Interviewer: What is the target, and where does the binder sit?

Designer: The target is UreF, a bacterial urease accessory protein. The binder, a nanobody, is modelled against a mostly helical surface with a few loop residues. All structures and outcomes here come from computed predictions, not from measurements of binding.

Interviewer: The target sequence is: MDEHEAFLTALQIGDSFFPSGAFAYSSGLETYVFDGRVADRVSLTAFIESYLVGLVARCDLLFVKLSHTASCRPDPDEIGRLDHLLHAMKLPAELRAASMQMGRQFLQAMAGLYPSSVLQSLLRNLEARNLDGHHPVIFGAVCGATGIKTETTLLTYLYSTVSSLVSAGVRLIPLGPSDGQLAINHLKPLIARIAKEAEHLGEEDIAGFAPAVEIRSMQHEHLPVRLFKS

The starting nanobody is: EVQLQESGGGLVQAGGSLRLSCAASGSSSDFLTMGWYRQAPGKQREVVAVILSTGETDYVDSVKGRFTISRDNAKNTVYLQMNSLKPEDTAVYYCNVIRYSIRSPSEWGKGTLVTVSS

Predicted structure:
């Protein structure tokens, strides 16, 4: 795949997962909106900032990066190991189920679009239950297998995450489409900073390697902070 | 490491005003949203106001028109101007900052007590 096709594939990937109601539901946004804690563009933007820096940047994005690297070698045993590690870190059953559903749907769509022995092997392992199929791991693996570079993979994952949360917010609050674009535009510098820094991080930087009580609290509250607590 | 210091709490009669401030130590380039929260006796902590790094704000309905959040990015300080205080505003007020950090994305202060007498 040449550089132009890889870029167009990244654009397609970002668009095909917009909007993701299942992802937004598992992130807790719906609860915060119904409780009135996220009520306009500013509070939605603050919610997404917290979600990105508290959860995504410290965990899911690092799995995207590591899985992308493993896919480029390729190293399918490493992809499987990363998938099982992420599975062990997602204690709430709802978060695990949502992550695996999104990963399965993403892999099936991409395997149907791009004939790749790596994608077919991942799909066979998923069907044989040798993989749990978590979305961050699958996303990184697919991007690596289709020739999307590391930086583009990380930016696309972050943008898709933000875009999905904004789309859910626009529907739930509700907001106008211009408010959604203002929120996305505000978050672009943060997305770029997170992606740049993640390129230099490894498995030891995943939040779950520290004493992890704080991480589990954040996952149960869906945010690392009482910024939006009831 | 970031340390937060709230100040400006106290006892005030209904209808009065107070100004809270919270100074955060550390690099200003790492701070994103800042906010004020409160916890009344026997209740859960709730958001009062938030302010983005751009200066854009949001408030809980019960304080709109009475409270104003502001920030000074050069001083890493967030303020809460509280006017027309009511007894139901009685609480411990906490500041919080969201910052970009792999290890500690947000911090809480120790809180400052605001008591509004009728």
């Amino acid at each position: 795949m040449d550089e132009h096709e890889a870029f167009l594939t990244a654009l397609q990937i970002g668009d095909s997962f917009f909007p993701s109601g299942a992802f937004a539901y598992s992130s807790g946004l719906e609860t915060y909106v119904f409780d009135g804690r996220v009520a306009d563009r500013v509070s939605l933007t603050a919610f997404i900032e917290s979600y990105l820096v508290g959860l995504v940047a410290r965990c899911d994005l690092l799995f995207v990066k590591l899985s992308h690297t493993a896919s480029c070698r390729p190293d399918p045993d490493e992809i499987g190991r990363l998938d099982h590690l992420l599975h062990a870190m997602k204690l709430p059953a709802e978060l695990r189920a949502a992550s695996m559903q999104m990963g399965r749907q993403f892999l099936q769509a991409m395997a149907g679009l791009y004939p790749s022995s790596v994608l077919q092997s991942l799909l066979r392992n998923l069907e044989a239950r040798n993989l749990d199929g978590h979305h961050p791991v699958i996303f990184g693996a697919v991007c690596g297998a289709t020739g999307i570079k590391t930086e583009t993979t990380l930016l696309t994952y972050l943008y898709s995450t933000v875009s999905s949360l904004v789309s859910a917010g626009v529907r739930l609050i509700p907001l106008g489409p211009s408010d959604g674009q203002l929120a996305i535009n505000h978050l672009k510098p943060l997305i770029a900073r997170i992606a740049k820094e993640a390129e230099h991080l490894g498995e030891e930087d995943i939040a779950g390697f520290a004493p992890a009580v704080e991480i589990r609290s954040m996952q149960h509250e869906h945010l690392p902070v009482r910024l939006f607590k009831s | 490491e970031v340390q937060l210091q709230e100040s400006g709490g106290g006892l005030v009669q209904a209808g009065g005003s107070l100004r809270l401030s919270c100074a955060a130590s550390g690099s200003s380039s790492d701070f994103l949203t800042m906010g004020w929260y409160r916890q009344a006796p026997g209740k859960q902590r709730e958001v009062v106001a938030v302010i983005l790094s751009t200066g854009e704000t949001d408030y809980v309905d019960s304080v709109k028109g009475r409270f104003t959040i502001s920030r000074d990015n050069a001083k890493n300080t967030v303020y809460l101007q509280m006017n027309s205080l009511k007894p139901e505003d009685t609480a411990v007020y906490y500041c919080n900052v969201i910052r970009y950090s792999i290890r500690s994305p947000s911090e809480w202060g120790k809180g400052t007590l605001v008591t509004v007498s009728s």

The first candidate changes the binder's E to Y at position 56, D to W at 58 and I to N at 98. What happens?

Designer: In CDR2, E56 forms a salt bridge with target R41, while D58 lies against target D40, V42 and S43, hydrogen bonding to the serine. I98, in CDR3, touches target S50. By the model, this candidate is far less likely to bind. It has no reliable placement, so no single substitution can be blamed, and all are dropped.

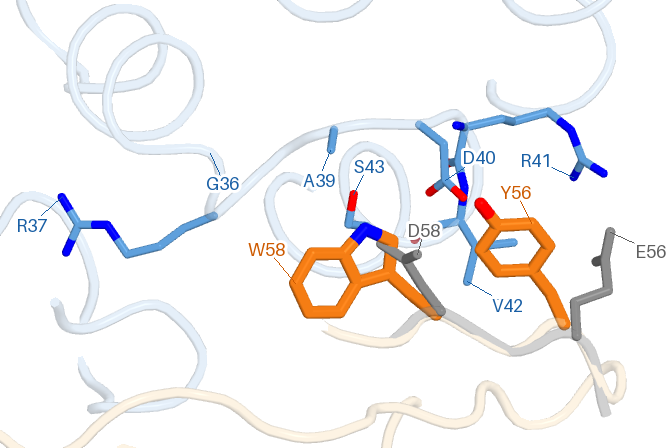
Binder substitutions D to W at 58 and E to Y at 56 near target D40, R41, V42 and S43, with old side chains gray, new ones orange and target residues blue. Only one of the repeated predictions is pictured each time, with dashes for its possible hydrogen bonds; a bond that most other predictions lack is treated as absent in the text.

Interviewer: What about T to D at position 33, Y to P at 100 and S to D at 106?

Designer: T33, in CDR1, touches target A46 and hydrogen bonds to E49. In CDR3, Y100 rests against target V53, R193, I194 and E197, hydrogen bonding to the last, while S106 has no stable partner. Predicted binding becomes much less likely, and the starting design stays. No dependable pose emerges. An acid beside target E49 or the missing aromatic ring could each hurt, but their effects cannot be separated.

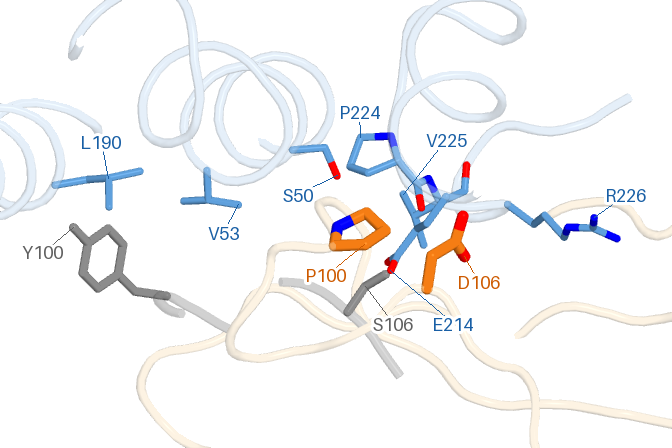
Binder Y to P at 100 and S to D at 106, with target residues including S50, V53, L190 and R226.

Interviewer: And L to F at position 52?

Designer: This CDR2 leucine nestles among target V42, T45, A46 and H186. The model finds the candidate far less likely to bind and cannot place it with confidence. The rigid ring may fit this spot poorly, and leucine stays.

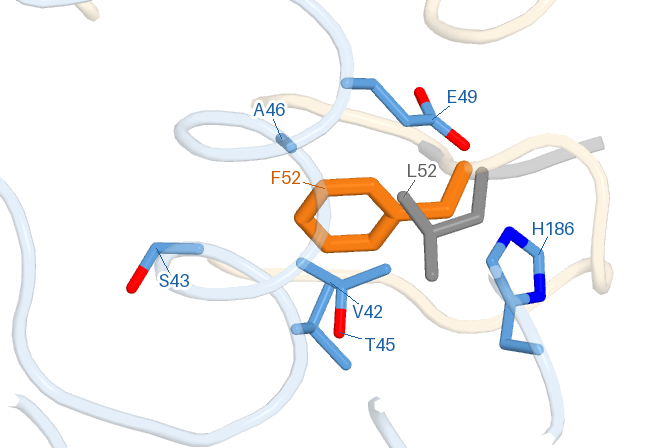
Binder L to F at 52, beside target V42, T45, A46 and H186.

Interviewer: What does P to W at position 105 do?

Designer: P105, in CDR3, touches target R58. With tryptophan, the nanobody is more likely to bind, by the model, and becomes the best design so far. The indole spreads over target S50, V53, G54 and R58, and binder I102 now also leans on R58. The pose shifts, costing the contacts of binder Y37 with target L227 and binder I98 with target S50, plus binder D58's hydrogen bond to target S43. Since glycine has no side chain, G54 plausibly leaves room for a broad ring whose packing outweighs those losses.

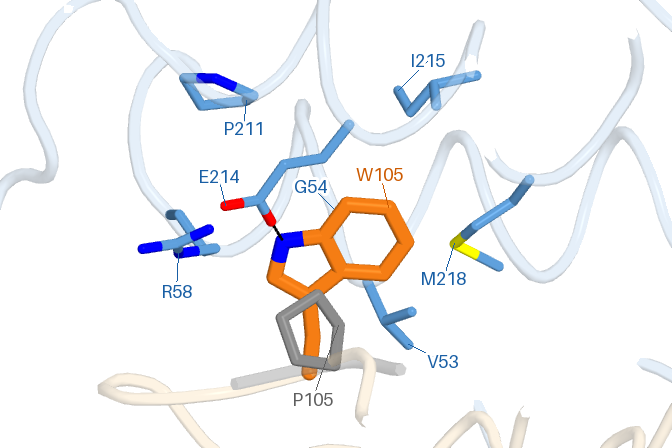
Binder P to W at 105, with target residues including V53, G54 and R58.

Interviewer: On that design, how does T to H at position 33 fare?

Designer: Here T33 hydrogen bonds to target E49 through both backbone and side chain. Histidine makes binding more likely in the prediction and is carried forward with W105. It touches target A46 and hydrogen bonds to E49 and S50. Binder L32 also gains contact with target V53, and binder D58 recovers its bond to target S43. The imidazole probably suits this spot because it combines packing surface with longer polar reach.

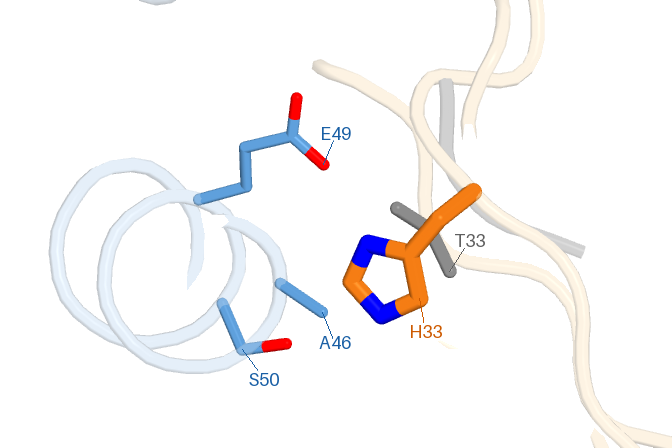
Binder T to H at 33, beside target A46, E49 and S50.

Interviewer: What about E to W at position 56?

Designer: E56 still pairs with target R41. This candidate is far less likely to bind, by the model, and is set aside. Without a trustworthy pose, I can only infer that a bulky, largely nonpolar ring is a poor replacement for the arginine's polar partner.

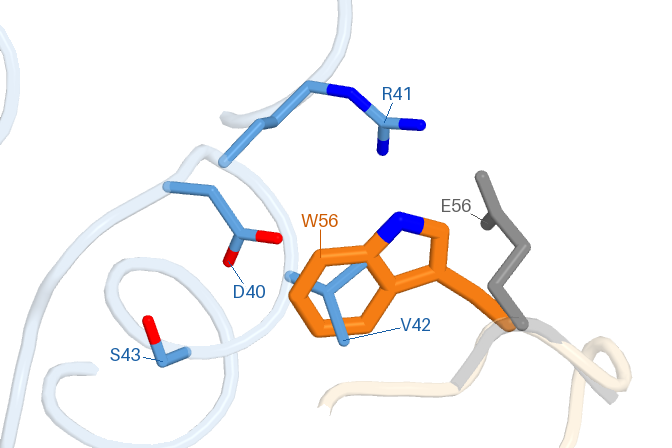
Binder E to W at 56, near target D40, R41, V42 and S43.

Interviewer: And D to E at position 58?

Designer: D58 touches target V42, hydrogen bonds to S43 and sits against D40, which shares its negative charge. The model makes the glutamate version less likely to bind, so it is not kept. The pose shifts and the S43 bond disappears, while contact with D40 and V42 persists. The extra length seems to sacrifice a hydrogen bond without relieving the repulsion.

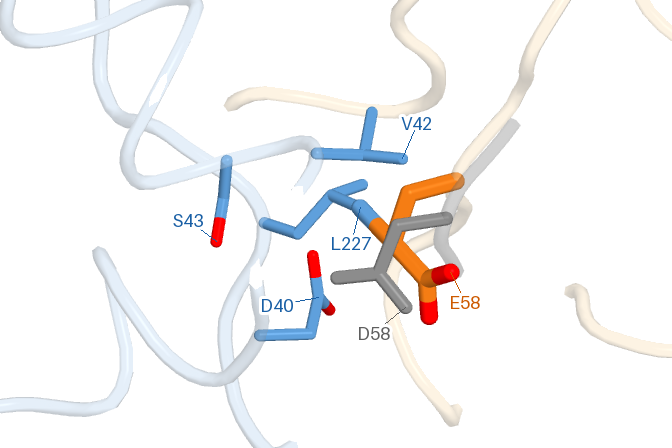
Binder D to E at 58, with target D40, V42, S43 and L227.

Interviewer: What comes of D to Y at position 30?

Designer: D30, in CDR1, forms a salt bridge with target R193. Binding is predicted to be much less likely with tyrosine, so aspartate remains. The candidate finds no convincing placement, and losing the charge pair is a reasonable explanation.

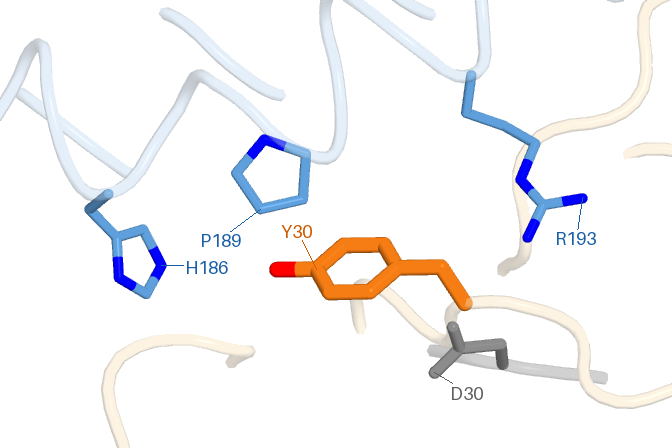
Binder D to Y at 30, near target H186, P189 and R193.

Interviewer: Suppose L to F at position 52 comes with S to G at 53 and D to E at 58?

Designer: L52 sits among target V42, T45, A46 and H186, its neighbor S53 only grazes H186, and D58 meets target D40, V42 and S43. The combination is far less likely to bind, by the model, and is discarded with no reliable pose. The substitutions at 52 and 58 each hurt alone, and glycine's own effect is unknown.

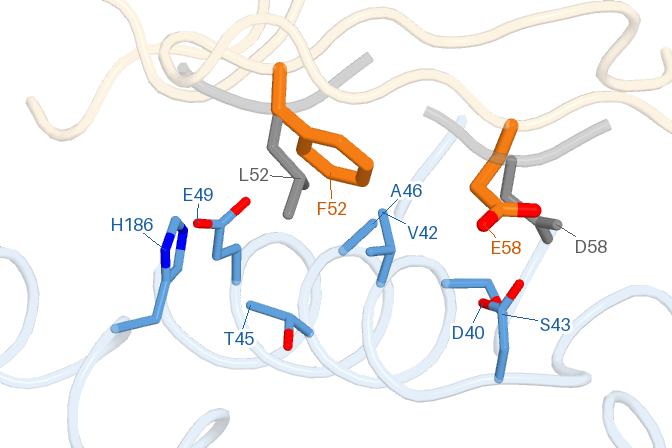
Binder L to F at 52 and D to E at 58, with target residues including D40, V42, A46 and H186.

Interviewer: How about L to Y at position 52?

Designer: Leucine spans from target V42, T45 and A46 to H186. With tyrosine, modelled binding is far less likely, so the best design so far stands. Of those contacts, the ring keeps only H186. In the shifted pose, binder V47 meets target V42 and S43, and binder D58 pairs with target R41. However, binder L32 loses target E49 and V53, and binder H33 loses its packing on target A46. The larger side chain appears to unseat CDR1.

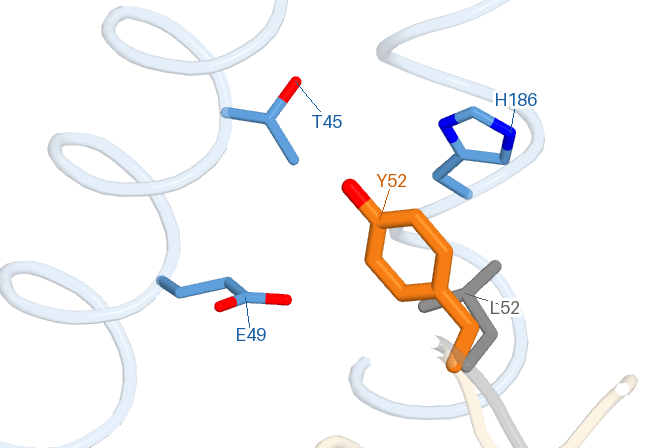
Binder L to Y at 52, with target T45, E49 and H186.

Interviewer: What happens with E to Q at position 56, D to H at 58 and S to N at 106?

Designer: Beforehand, E56 pairs with target R41, D58 contacts target D40, V42 and S43, and S106 in this design hydrogen bonds to target E221. The candidate is more likely to bind, by the model, and becomes the best design so far. Q56 holds R41 through a hydrogen bond, H58 hydrogen bonds to D40 while lying against D40, V42 and S43, and N106 has no lasting contact. Replacing repulsion at D40 with a hydrogen bond is an appealing explanation, but none of these substitutions is tested alone.

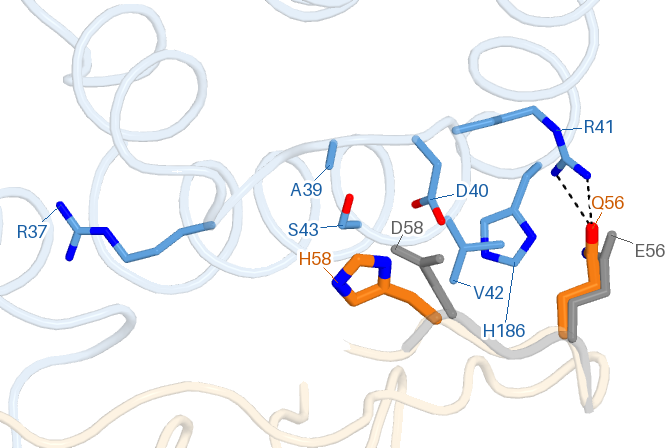
Binder D to H at 58 and E to Q at 56, with target residues including D40, R41, V42 and S43.

Interviewer: From there, what does L to Q at position 52 do?

Designer: L52 still contacts target V42, T45, A46 and H186. The prediction is that glutamine makes binding far less likely, so leucine is retained. Q52 touches V42 and hydrogen bonds to T45 and H186. Those bonds apparently cannot repay the lost nonpolar packing and the cost of taking an amide out of water.

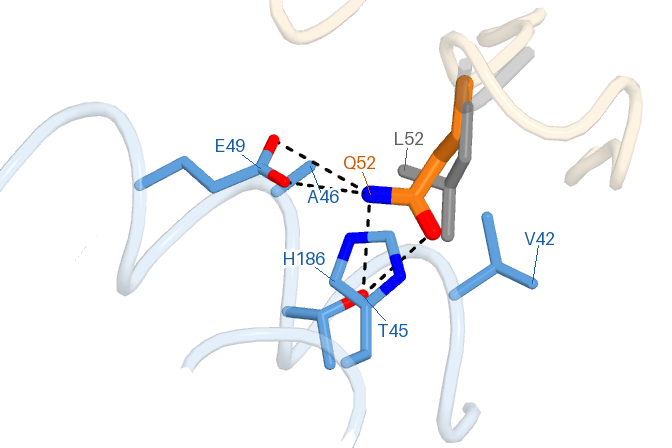
Binder L to Q at 52, beside target V42, T45, A46 and H186.

Interviewer: And L to Y at position 52, now alongside Q56 and H58?

Designer: The leucine has those same target neighbors. This candidate is much less likely to bind, by the model, and is dropped. It has no credible pose, which suggests that the nearby substitutions do not make room for a ring.

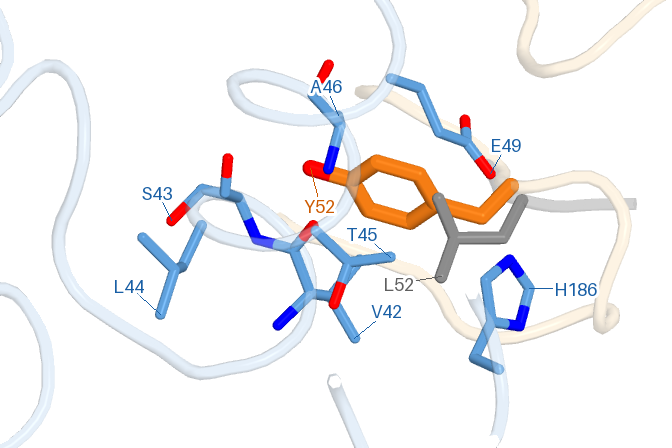
Binder L to Y at 52, near target V42, T45, A46 and H186.

Interviewer: What about H to N at position 58?

Designer: H58 hydrogen bonds to target D40 and rests against D40, V42 and S43. Asparagine leaves the nanobody less likely to bind in the model, so histidine stays. N58 keeps the hydrogen bond and the D40 and V42 contacts but loses S43, suggesting that histidine's broader surface matters too.

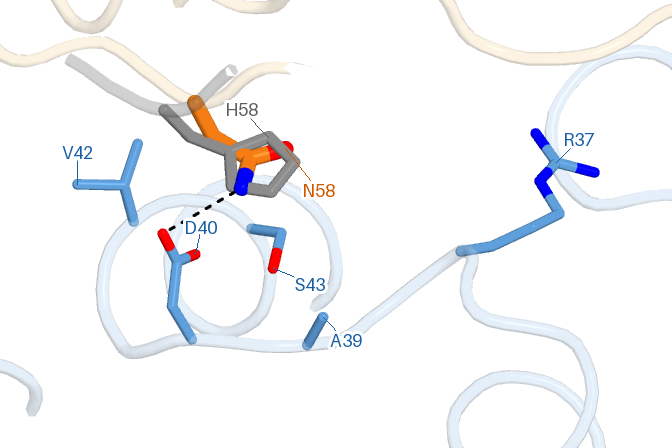
Binder H to N at 58, with target residues including D40, V42 and S43.

Interviewer: Which design comes out best overall?

Designer: The one carrying H33, Q56, H58, W105 and N106. By the model, it is far more likely to bind than the starting nanobody, and its interface is predicted with confidence.

Its sequence is: EVQLQESGGGLVQAGGSLRLSCAASGSSSDFLHMGWYRQAPGKQREVVAVILSTGQTHYVDSVKGRFTISRDNAKNTVYLQMNSLKPEDTAVYYCNVIRYSIRSWNEWGKGTLVTVSS

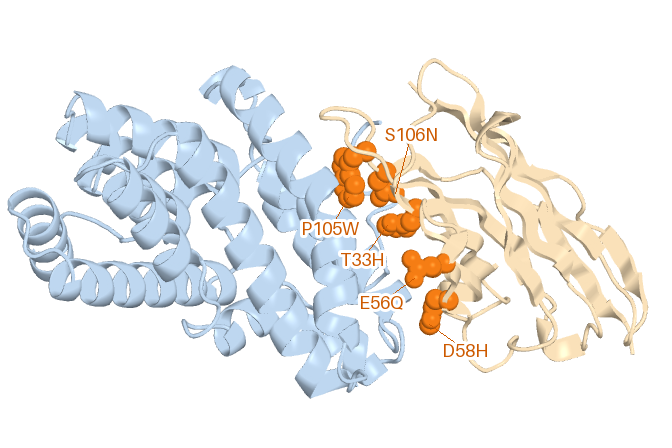
The whole final complex, with the target pale blue, the binder pale orange and side chains that differ from the start as orange spheres.

Interviewer: So what does this target want from a binder?

Designer: In CDR1, the predictions favor an acid at 30 facing target R193, and histidine at 33 bonding to target E49 and S50. In CDR2, they favor nonpolar leucine at 52 among target V42, T45, A46 and H186, a polar partner at 56 for target R41, and histidine at 58 against target D40, V42 and S43. In CDR3, they favor tryptophan at 105 over target V53, G54 and R58. Binder L32 and Y100 add packing, and I102 makes a backbone hydrogen bond to target R58, though none is varied alone.

The predictions argue against phenylalanine, tyrosine or glutamine at 52, tryptophan at 56, tyrosine at 30, and glutamate or asparagine at 58. They favor a large ring where the surface seems to have room, and a smaller nonpolar side chain where the fit seems tight.